# Reshaping a minibinder for dodecin

The target is dodecin from Alphaproteobacteria.

Target sequence: MAIMKSTQIMSDSSQSFEHAIANGVDRFGKTVKYVRSASVNHMSVTVKDGKVDKYRVNMQITFEVK

Starting minibinder: SVEELVSRAVSLALELAKKLPGEEAIKYLSGEVITFRPLGDKIFARISGIYDKNGNEIFIDKIGKSREEALEKAIKRAEEMIAEQ

Computed backbone of the complex, before any changes:
């Protein structure tokens, strides 16, 4: 029987929301084994000097605990 | 692309922030300016970071079937608000 845990993380990208998602999942998976899913809680952008600076994603990552 | 629409929305938000009447101290974008959030099977989009003369934050909130649709509606509203100034 598998026990699942989930946690909230935030990831940034200067390129796109999709890149922020991919990077966040990849980086989290380097420290936590058995990542199973990620769902987006919200997305936002930050601004610097009147232009988009970062694409930001808040996501809920679910992983299996053994 | 949604990123192109986001860039347009940021430009409009900045223009609106500069045109709204009020004290000089609250005319620049700050913090998170564009937000997307799931709302059931739809997407909520918000343009924020704009303040009125009393220091109250102004939000442009729209709902659409996608990030693009929701933000396009918000862009249209921002354009209308700018034209009203």
């Amino acid at each position: 029987m598998a026990i699942m845990k989930s946690t909230q993380i935030m990831s940034d990208s200067s390129q796109s929301f999709e890149h922020a998602i991919a990077n966040g999942v990849d980086r989290f998976g380097k420290t936590v084994k058995y990542v199973r899913s990620a769902s987006v809680n919200h997305m936002s952008v930050t601004v610097k000097d009147g232009k988009v600076d970062k694409y930001r994603v808040n996501m809920q990552i679910t992983f299996e605990v053994k | 692309s949604v990123e192109e629409l986001v860039s347009r929305a940021v430009s409009l938000a900045l223009e609106l922030a500069k045109k709204l009447p009020g004290e000089e101290a609250i005319k620049y974008l700050s913090g998170e300016v564009i937000t997307f959030r799931p709302l059931g099977d739809k997407i909520f989009a918000r343009i924020s970071g704009i303040y009125d003369k009393n220091g109250n934050e102004i939000f442009i909130d729209k709902i659409g079937k996608s990030r693009e649709e929701a933000l396009e509606k918000a862009i249209k509203r921002a354009e209308e608000m700018i034209a009203e100034q």

Nothing here has been measured in a binding experiment: every structure and every effect comes from a prediction model.

## The paired strand and its surroundings

What happens when the binder takes Val33→Arg/Arg67→Asp, one swap in its first strand and one in its second helix? The variant is a poorer predicted binder than the starting design, which remains the reference. Val33 forms a backbone hydrogen bond with target Val45 and rests against target Val47, while Arg67 makes a salt bridge to target Glu18 and leans on target Met43.

The model finds no reliable placement for the variant. A charge beside a nonpolar valine could be responsible, as could an acid facing a glutamate, and the two cannot be separated here.

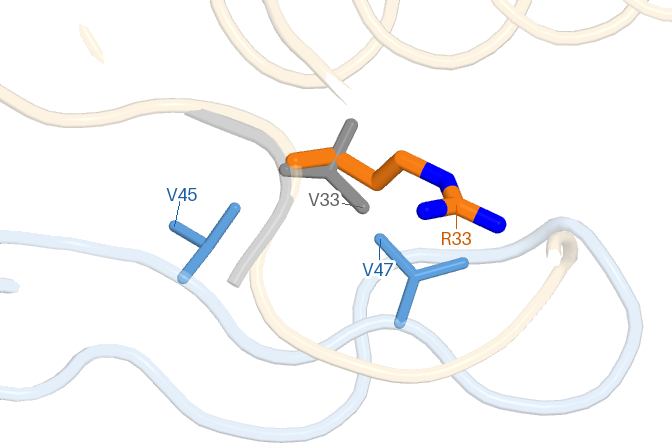
Val33→Arg beside target Val45 and Val47, with the old side chain in gray, the new one in orange and target residues in blue. Dashes in these pictures mark polar contacts in a single prediction; the discussion ignores those that don't recur across predictions.

How does the binder fare with Glu3→Tyr/Ile34→Val/Phe36→Asp, spread over its first helix and first strand? This combination is expected to hurt. In the reference, Glu3 lies against target Ser16 and Tyr55 and hydrogen bonds to the backbone of target Phe17, though it is also near the like charge of target Glu18. Ile34 covers target Val45, and Phe36 covers target Phe17 and Met43. The new contacts are uncertain, but any relief from removing the acid at position 3 may be outweighed by putting another on a hydrophobic patch.

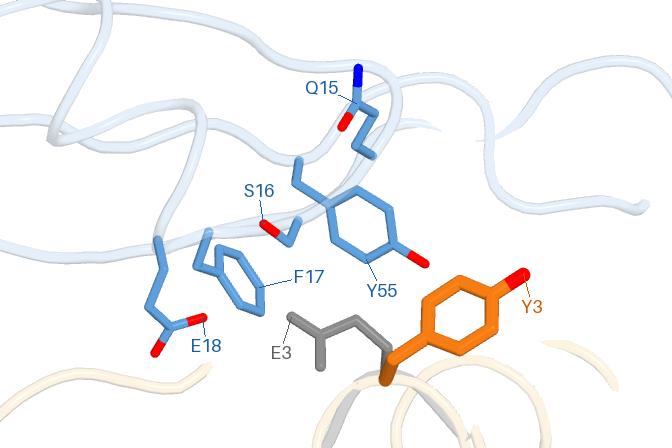
Glu3→Tyr, overlaid on the reference pose, with target Gln15, Ser16, Phe17, Glu18 and Tyr55.

What does Ile34→Asn do on its own? It is expected to reduce affinity sharply. Ile34 holds target Val45 through both a backbone hydrogen bond and side-chain packing, and with asparagine the binder has no dependable docked position. Asparagine is similar in size and could make the same backbone bond, so the likely trouble is its polar amide, which gains little from leaving water to lie against valine.

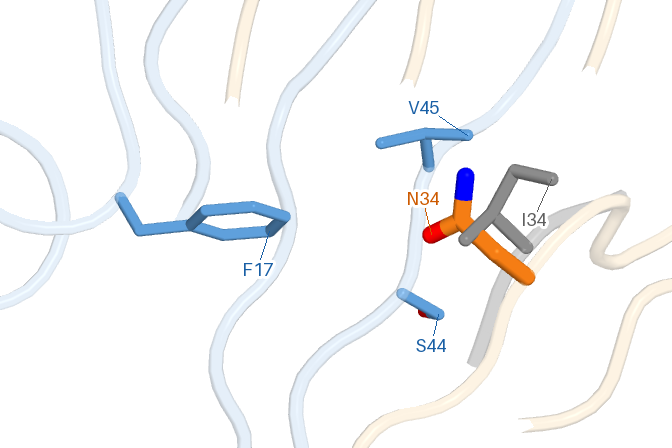
Ile34→Asn, superimposed on the reference pose, near target Phe17, Ser44 and Val45.

Where does Leu14→Tyr/Ile34→Val/Phe36→Leu leave the design? It scores below the reference. Leu14, in the first helix, only grazes target Gly50, whereas the two strand residues press on target Val45, Phe17 and Met43. Both strand swaps stay hydrophobic but lose volume, and the model cannot settle on a complex. Being nonpolar may not be enough at these positions, although the tyrosine could share the blame.

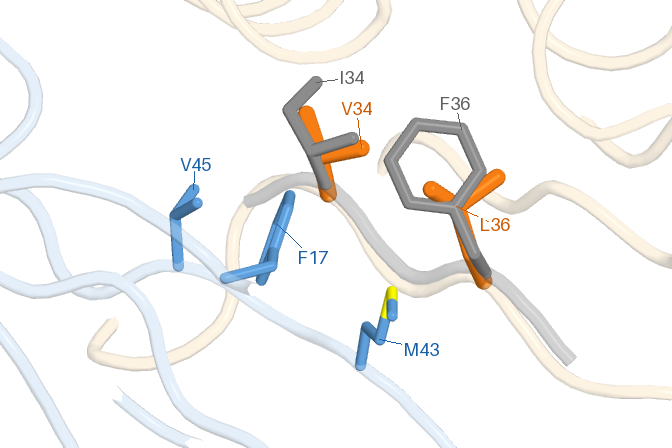
Ile34→Val/Phe36→Leu with target Phe17, Met43 and Val45.

And if the only swap is Phe36→Ile? By the model, the variant is less likely to bind. Phe36 pairs its backbone with target Met43 and sets its ring against that methionine and target Phe17, both good partners for an aromatic group. Isoleucine gives no trustworthy arrangement. A shorter side chain that branches close to the backbone probably cannot cover the same surface.

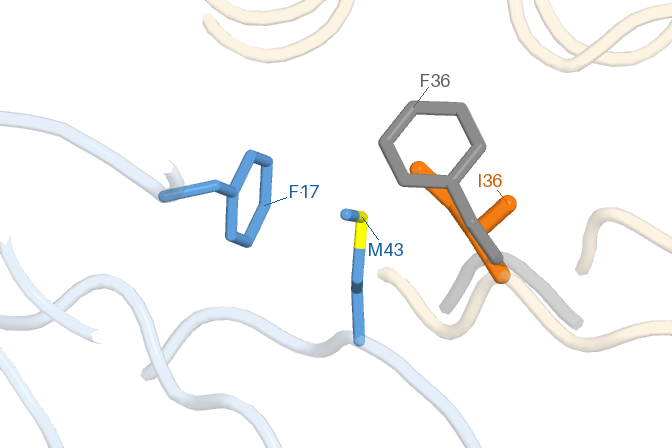
Phe36→Ile next to target Phe17 and Met43.

What comes of Gly31→Ile/Phe36→Pro, in the first strand and the loop leading into it? The pair is expected to reduce affinity. Gly31 lightly brushes target Val45, Thr46 and Val47, and where its replacement would sit is unresolved. Proline removes the ring that meets target Phe17 and Met43, and it lacks the backbone NH used in strand pairing. Either that or crowding in the loop could explain the result.

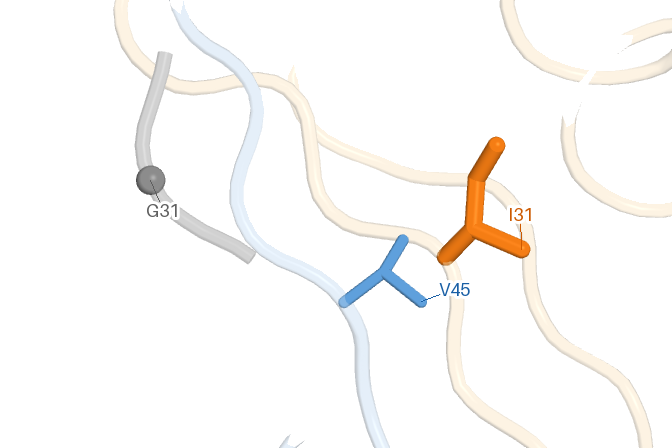
Gly31→Ile, laid onto the reference pose, beside target Val45.

How much does Arg37→Gln, one step farther along the strand, matter? The variant scores about level with the reference, and the swap is not kept. Arginine lies against target His42, and glutamine does the same. The contact seems to need no positive charge, since a fairly long neutral side chain serves as well.

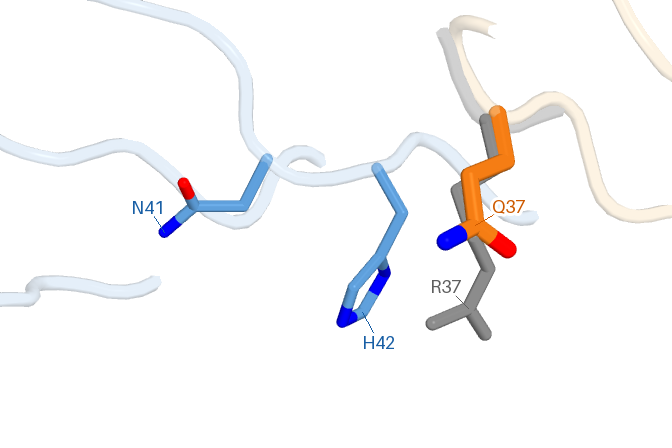
Arg37→Gln with target Asn41 and His42.

## The first helix and the strand beside it

What is the effect of Ser7→Asp/Gly49→His, in the first helix and a later loop? These swaps are expected to help, and the variant becomes the reference. Ser7 only skims target Val52, while Asp7 skims both that residue and target Tyr55. Neighboring binder Val6 also gains packing against Tyr55. Binder position 49 has no lasting target contact before or after. The helix may settle more snugly, but neither swap can be credited alone.

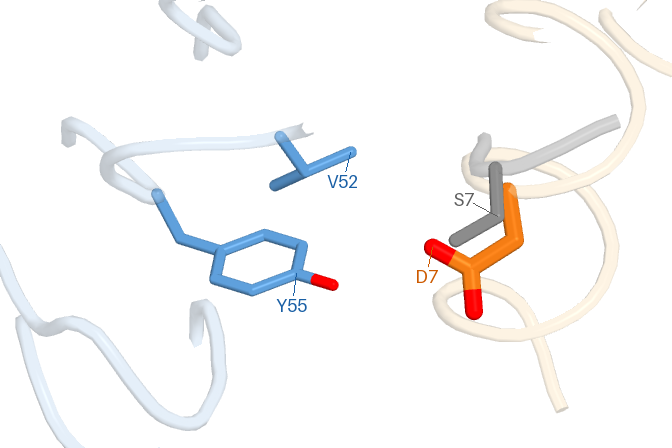
Ser7→Asp near target Val52 and Tyr55.

How does the model respond to Glu32→His, just before the first strand? It makes a much poorer predicted binder. Glu32 rests on target Ser44, hydrogen bonds to it and forms a salt bridge with target Arg56. With histidine, no convincing complex emerges. A mostly neutral ring is an unlikely substitute for a flexible carboxylate, which suggests that this polar site is an important anchor.

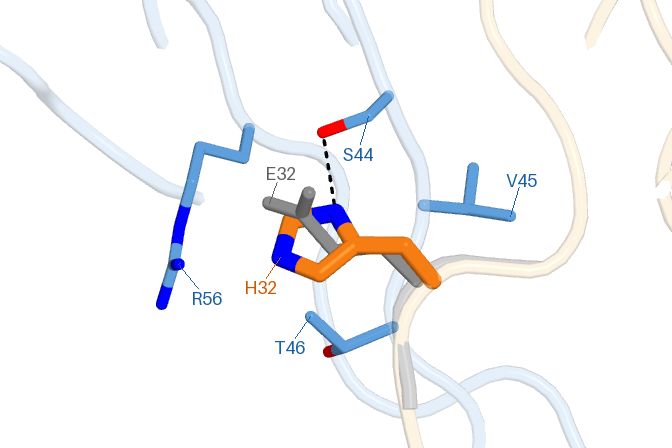
Glu32→His with target Ser44, Val45, Thr46 and Arg56.

What about Glu32→Tyr/Ile34→Leu/Pro38→Gln, along the same stretch? This variant scores far below the reference, and its placement is uncertain. Tyrosine, like histidine, gives up the negative charge that pairs with target Arg56. Leucine changes the shape presented to target Val45, while Pro38 has only faint contact with target Val40 and Asn41 to lose. The missing acid fits both results at position 32, though the other swaps may contribute.

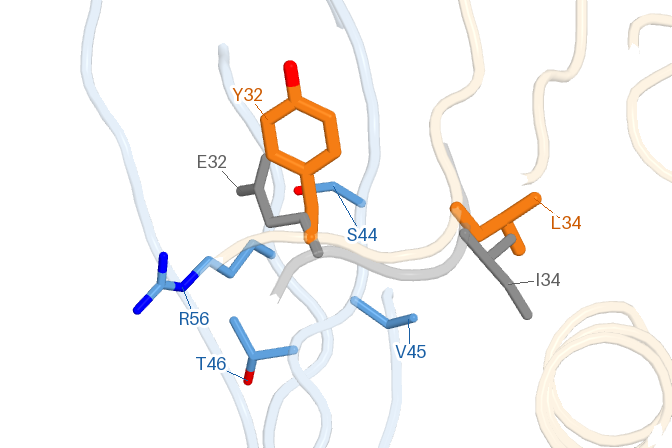
Glu32→Tyr/Ile34→Leu opposite target Ser44, Val45, Thr46 and Arg56.

What follows when one ring replaces another in Phe36→His? The swap is expected to hurt badly. The packing against target Phe17 and Met43 gives way to a complex the model cannot define. Histidine is aromatic, but smaller and much more polar than phenylalanine. Taken with the isoleucine result, this suggests that the site needs both reach and hydrophobicity.

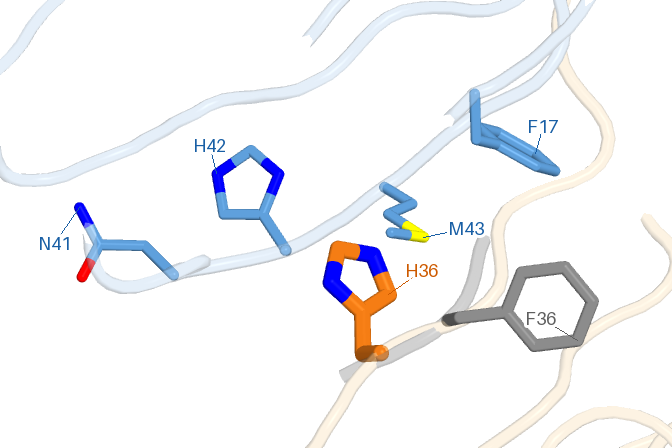
Phe36→His, overlaid on the reference pose, among target Phe17, Asn41, His42 and Met43.

How do the larger side chains of Val6→Ile/Val10→Phe suit the first helix? The model rates the variant far less likely to bind. Val6 fits against target Val45 and Tyr55, and Val10 against target Val47 and Val52. No reliable contacts can be assigned to their replacements. The valines may already fill the available space, so that extra bulk at one or both pushes the helix away.

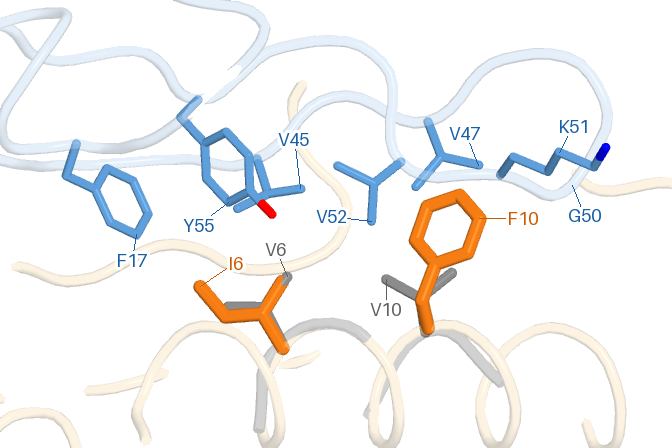
Val6→Ile/Val10→Phe, placed on the reference pose, with target Phe17, Val45, Val47, Gly50, Lys51, Val52 and Tyr55.

## The second strand, the loops and the second helix

What does Ala45→Leu do in the binder's second strand? It is expected to enhance affinity and is carried into the new reference. Neither side chain keeps up any contact with the target. Elsewhere, binder Ile26 begins to rest on target Asp49, and binder Glu3 loses its hydrogen bond to the backbone of target Phe17. Leucine may adjust the binder's own packing, but the contacts alone do not explain the gain.

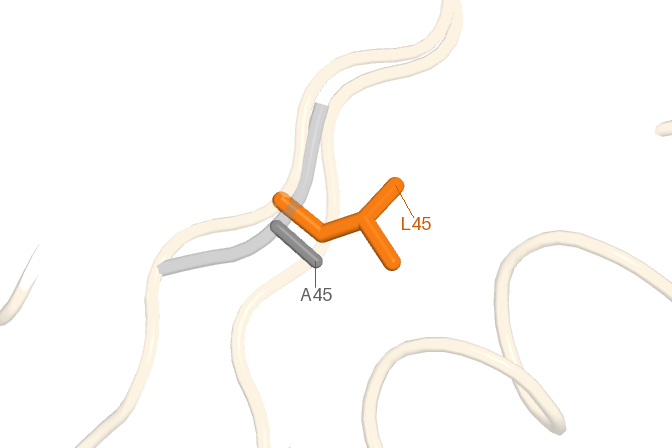
Ala45→Leu in the binder, with no target residue near enough to be drawn.

How does Glu24→Asp/Tyr28→Lys/Arg67→Lys compare? It is a better predicted binder and takes over as the reference. Loop positions 24 and 28 have no sustained target contact in either form. By this stage, Arg67 in the second helix has lost its initial salt bridge and simply leans on target Met43, whereas Lys67 reaches both Met43 and target Phe17. Lysine's flexible hydrocarbon stem may fit this nonpolar patch well, although indirect effects of the loop swaps are also possible.

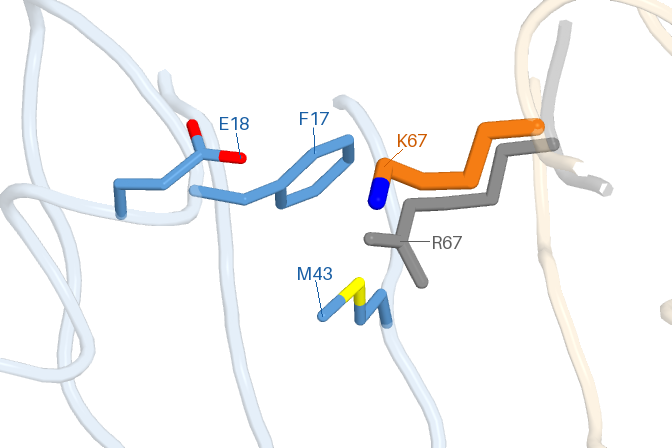
Arg67→Lys with target Phe17, Glu18 and Met43.

What results from Phe36→Met/Lys53→Glu/Lys67→Met? Predicted binding is essentially unchanged, so the reference stays. Met36 keeps the backbone bond to target Met43 and the contact with target Phe17, but loses the packing against Met43. Met67 touches both residues, as lysine does, and binder loop position 53 still has no steady partner on the target.

In this combination, at least, position 36 can do without a ring. Long, flexible and nonpolar, methionine may offer a reach that the other replacements lack.

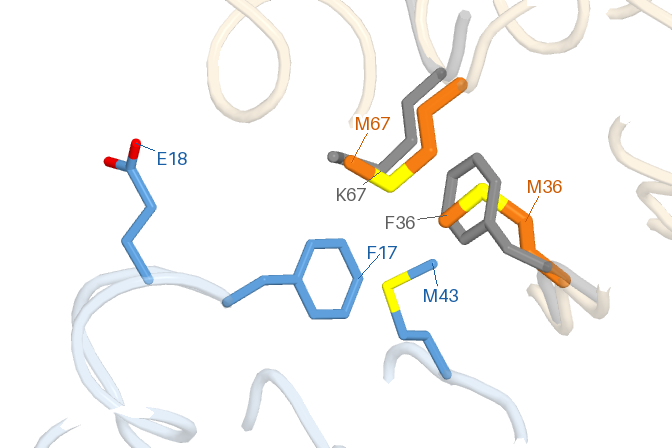
Phe36→Met/Lys67→Met around target Phe17, Glu18 and Met43.

What do two new rings, Gly31→Phe/Lys67→Phe, bring? They are expected to reduce affinity greatly. In the reference, Gly31 now forms a backbone hydrogen bond with target Val47, and Phe31 keeps it while adding packing on that valine. Binder Ser30 gains a hydrogen bond to target Asp53, and binder Thr35 meets target Ser44.

On the other hand, Phe67 retains target Met43 but loses target Phe17, and binder Ile26 leaves target Asp49. The rings may shift the binder's seating, though these contacts do not clearly account for so large a drop. New contacts need not mean a better fit.

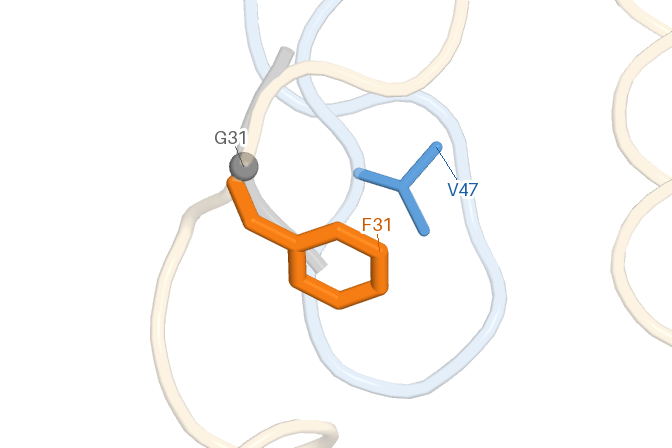
Gly31→Phe beside target Val47.

How does the design take Leu29→Phe/His49→Asp/Glu69→Asp, in two loops and the second helix? The variant scores far below the reference and is set aside. Phe29 turns leucine's glancing touch on target Val47 into real packing, while binder positions 49 and 69 make no persistent target contact before or after. The contacts leave this loss unexplained, and an effect on the binder's own fold is only a possibility.

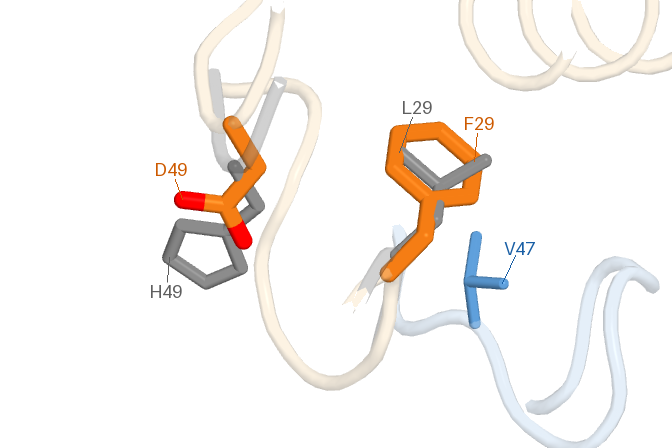
The binder swaps Leu29→Phe/His49→Asp, shown with target Val47.

## The interface as a whole

The best design overall carries Ser7→Asp/Glu24→Asp/Tyr28→Lys/Ala45→Leu/Gly49→His/Arg67→Lys. It is a far better predicted binder than the starting design, and the model is confident of its interface.

Its sequence is: SVEELVDRAVSLALELAKKLPGEDAIKKLSGEVITFRPLGDKIFLRISHIYDKNGNEIFIDKIGKSKEEALEKAIKRAEEMIAEQ

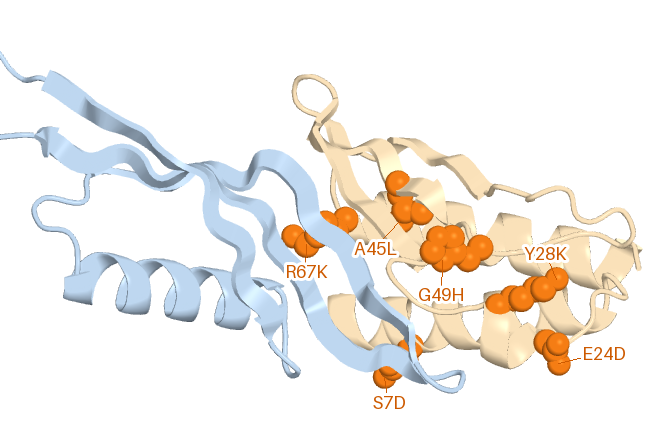
The final complex, with the target in pale blue, the binder in pale orange and side chains that differ from the start as orange spheres.

The predictions favor a binder that pairs with dodecin's strand, with backbone hydrogen bonds from Gly31 to target Val47, from Val33 and Ile34 to target Val45, and from Phe36 to target Met43. Along this stretch they favor glutamate at 32 for target Ser44 and Arg56, hydrophobic isoleucine at 34, and a large nonpolar side chain at 36 for target Phe17 and Met43. Phenylalanine serves there, and methionine is tolerated in one combination. A long, flexible side chain at 67 covers the same patch, while position 37 accepts arginine or glutamine against target His42.

On the first helix, the model prefers compact valines at 6 and 10 against the surface formed by target Val45, Val47, Val52 and Tyr55. It argues against polar residues at 34 or 36, against losing the acid at 32 and, less certainly, against extra bulk facing target Val47. The predicted gains all leave the paired strand intact and come from swaps at the edge of the interface or away from it.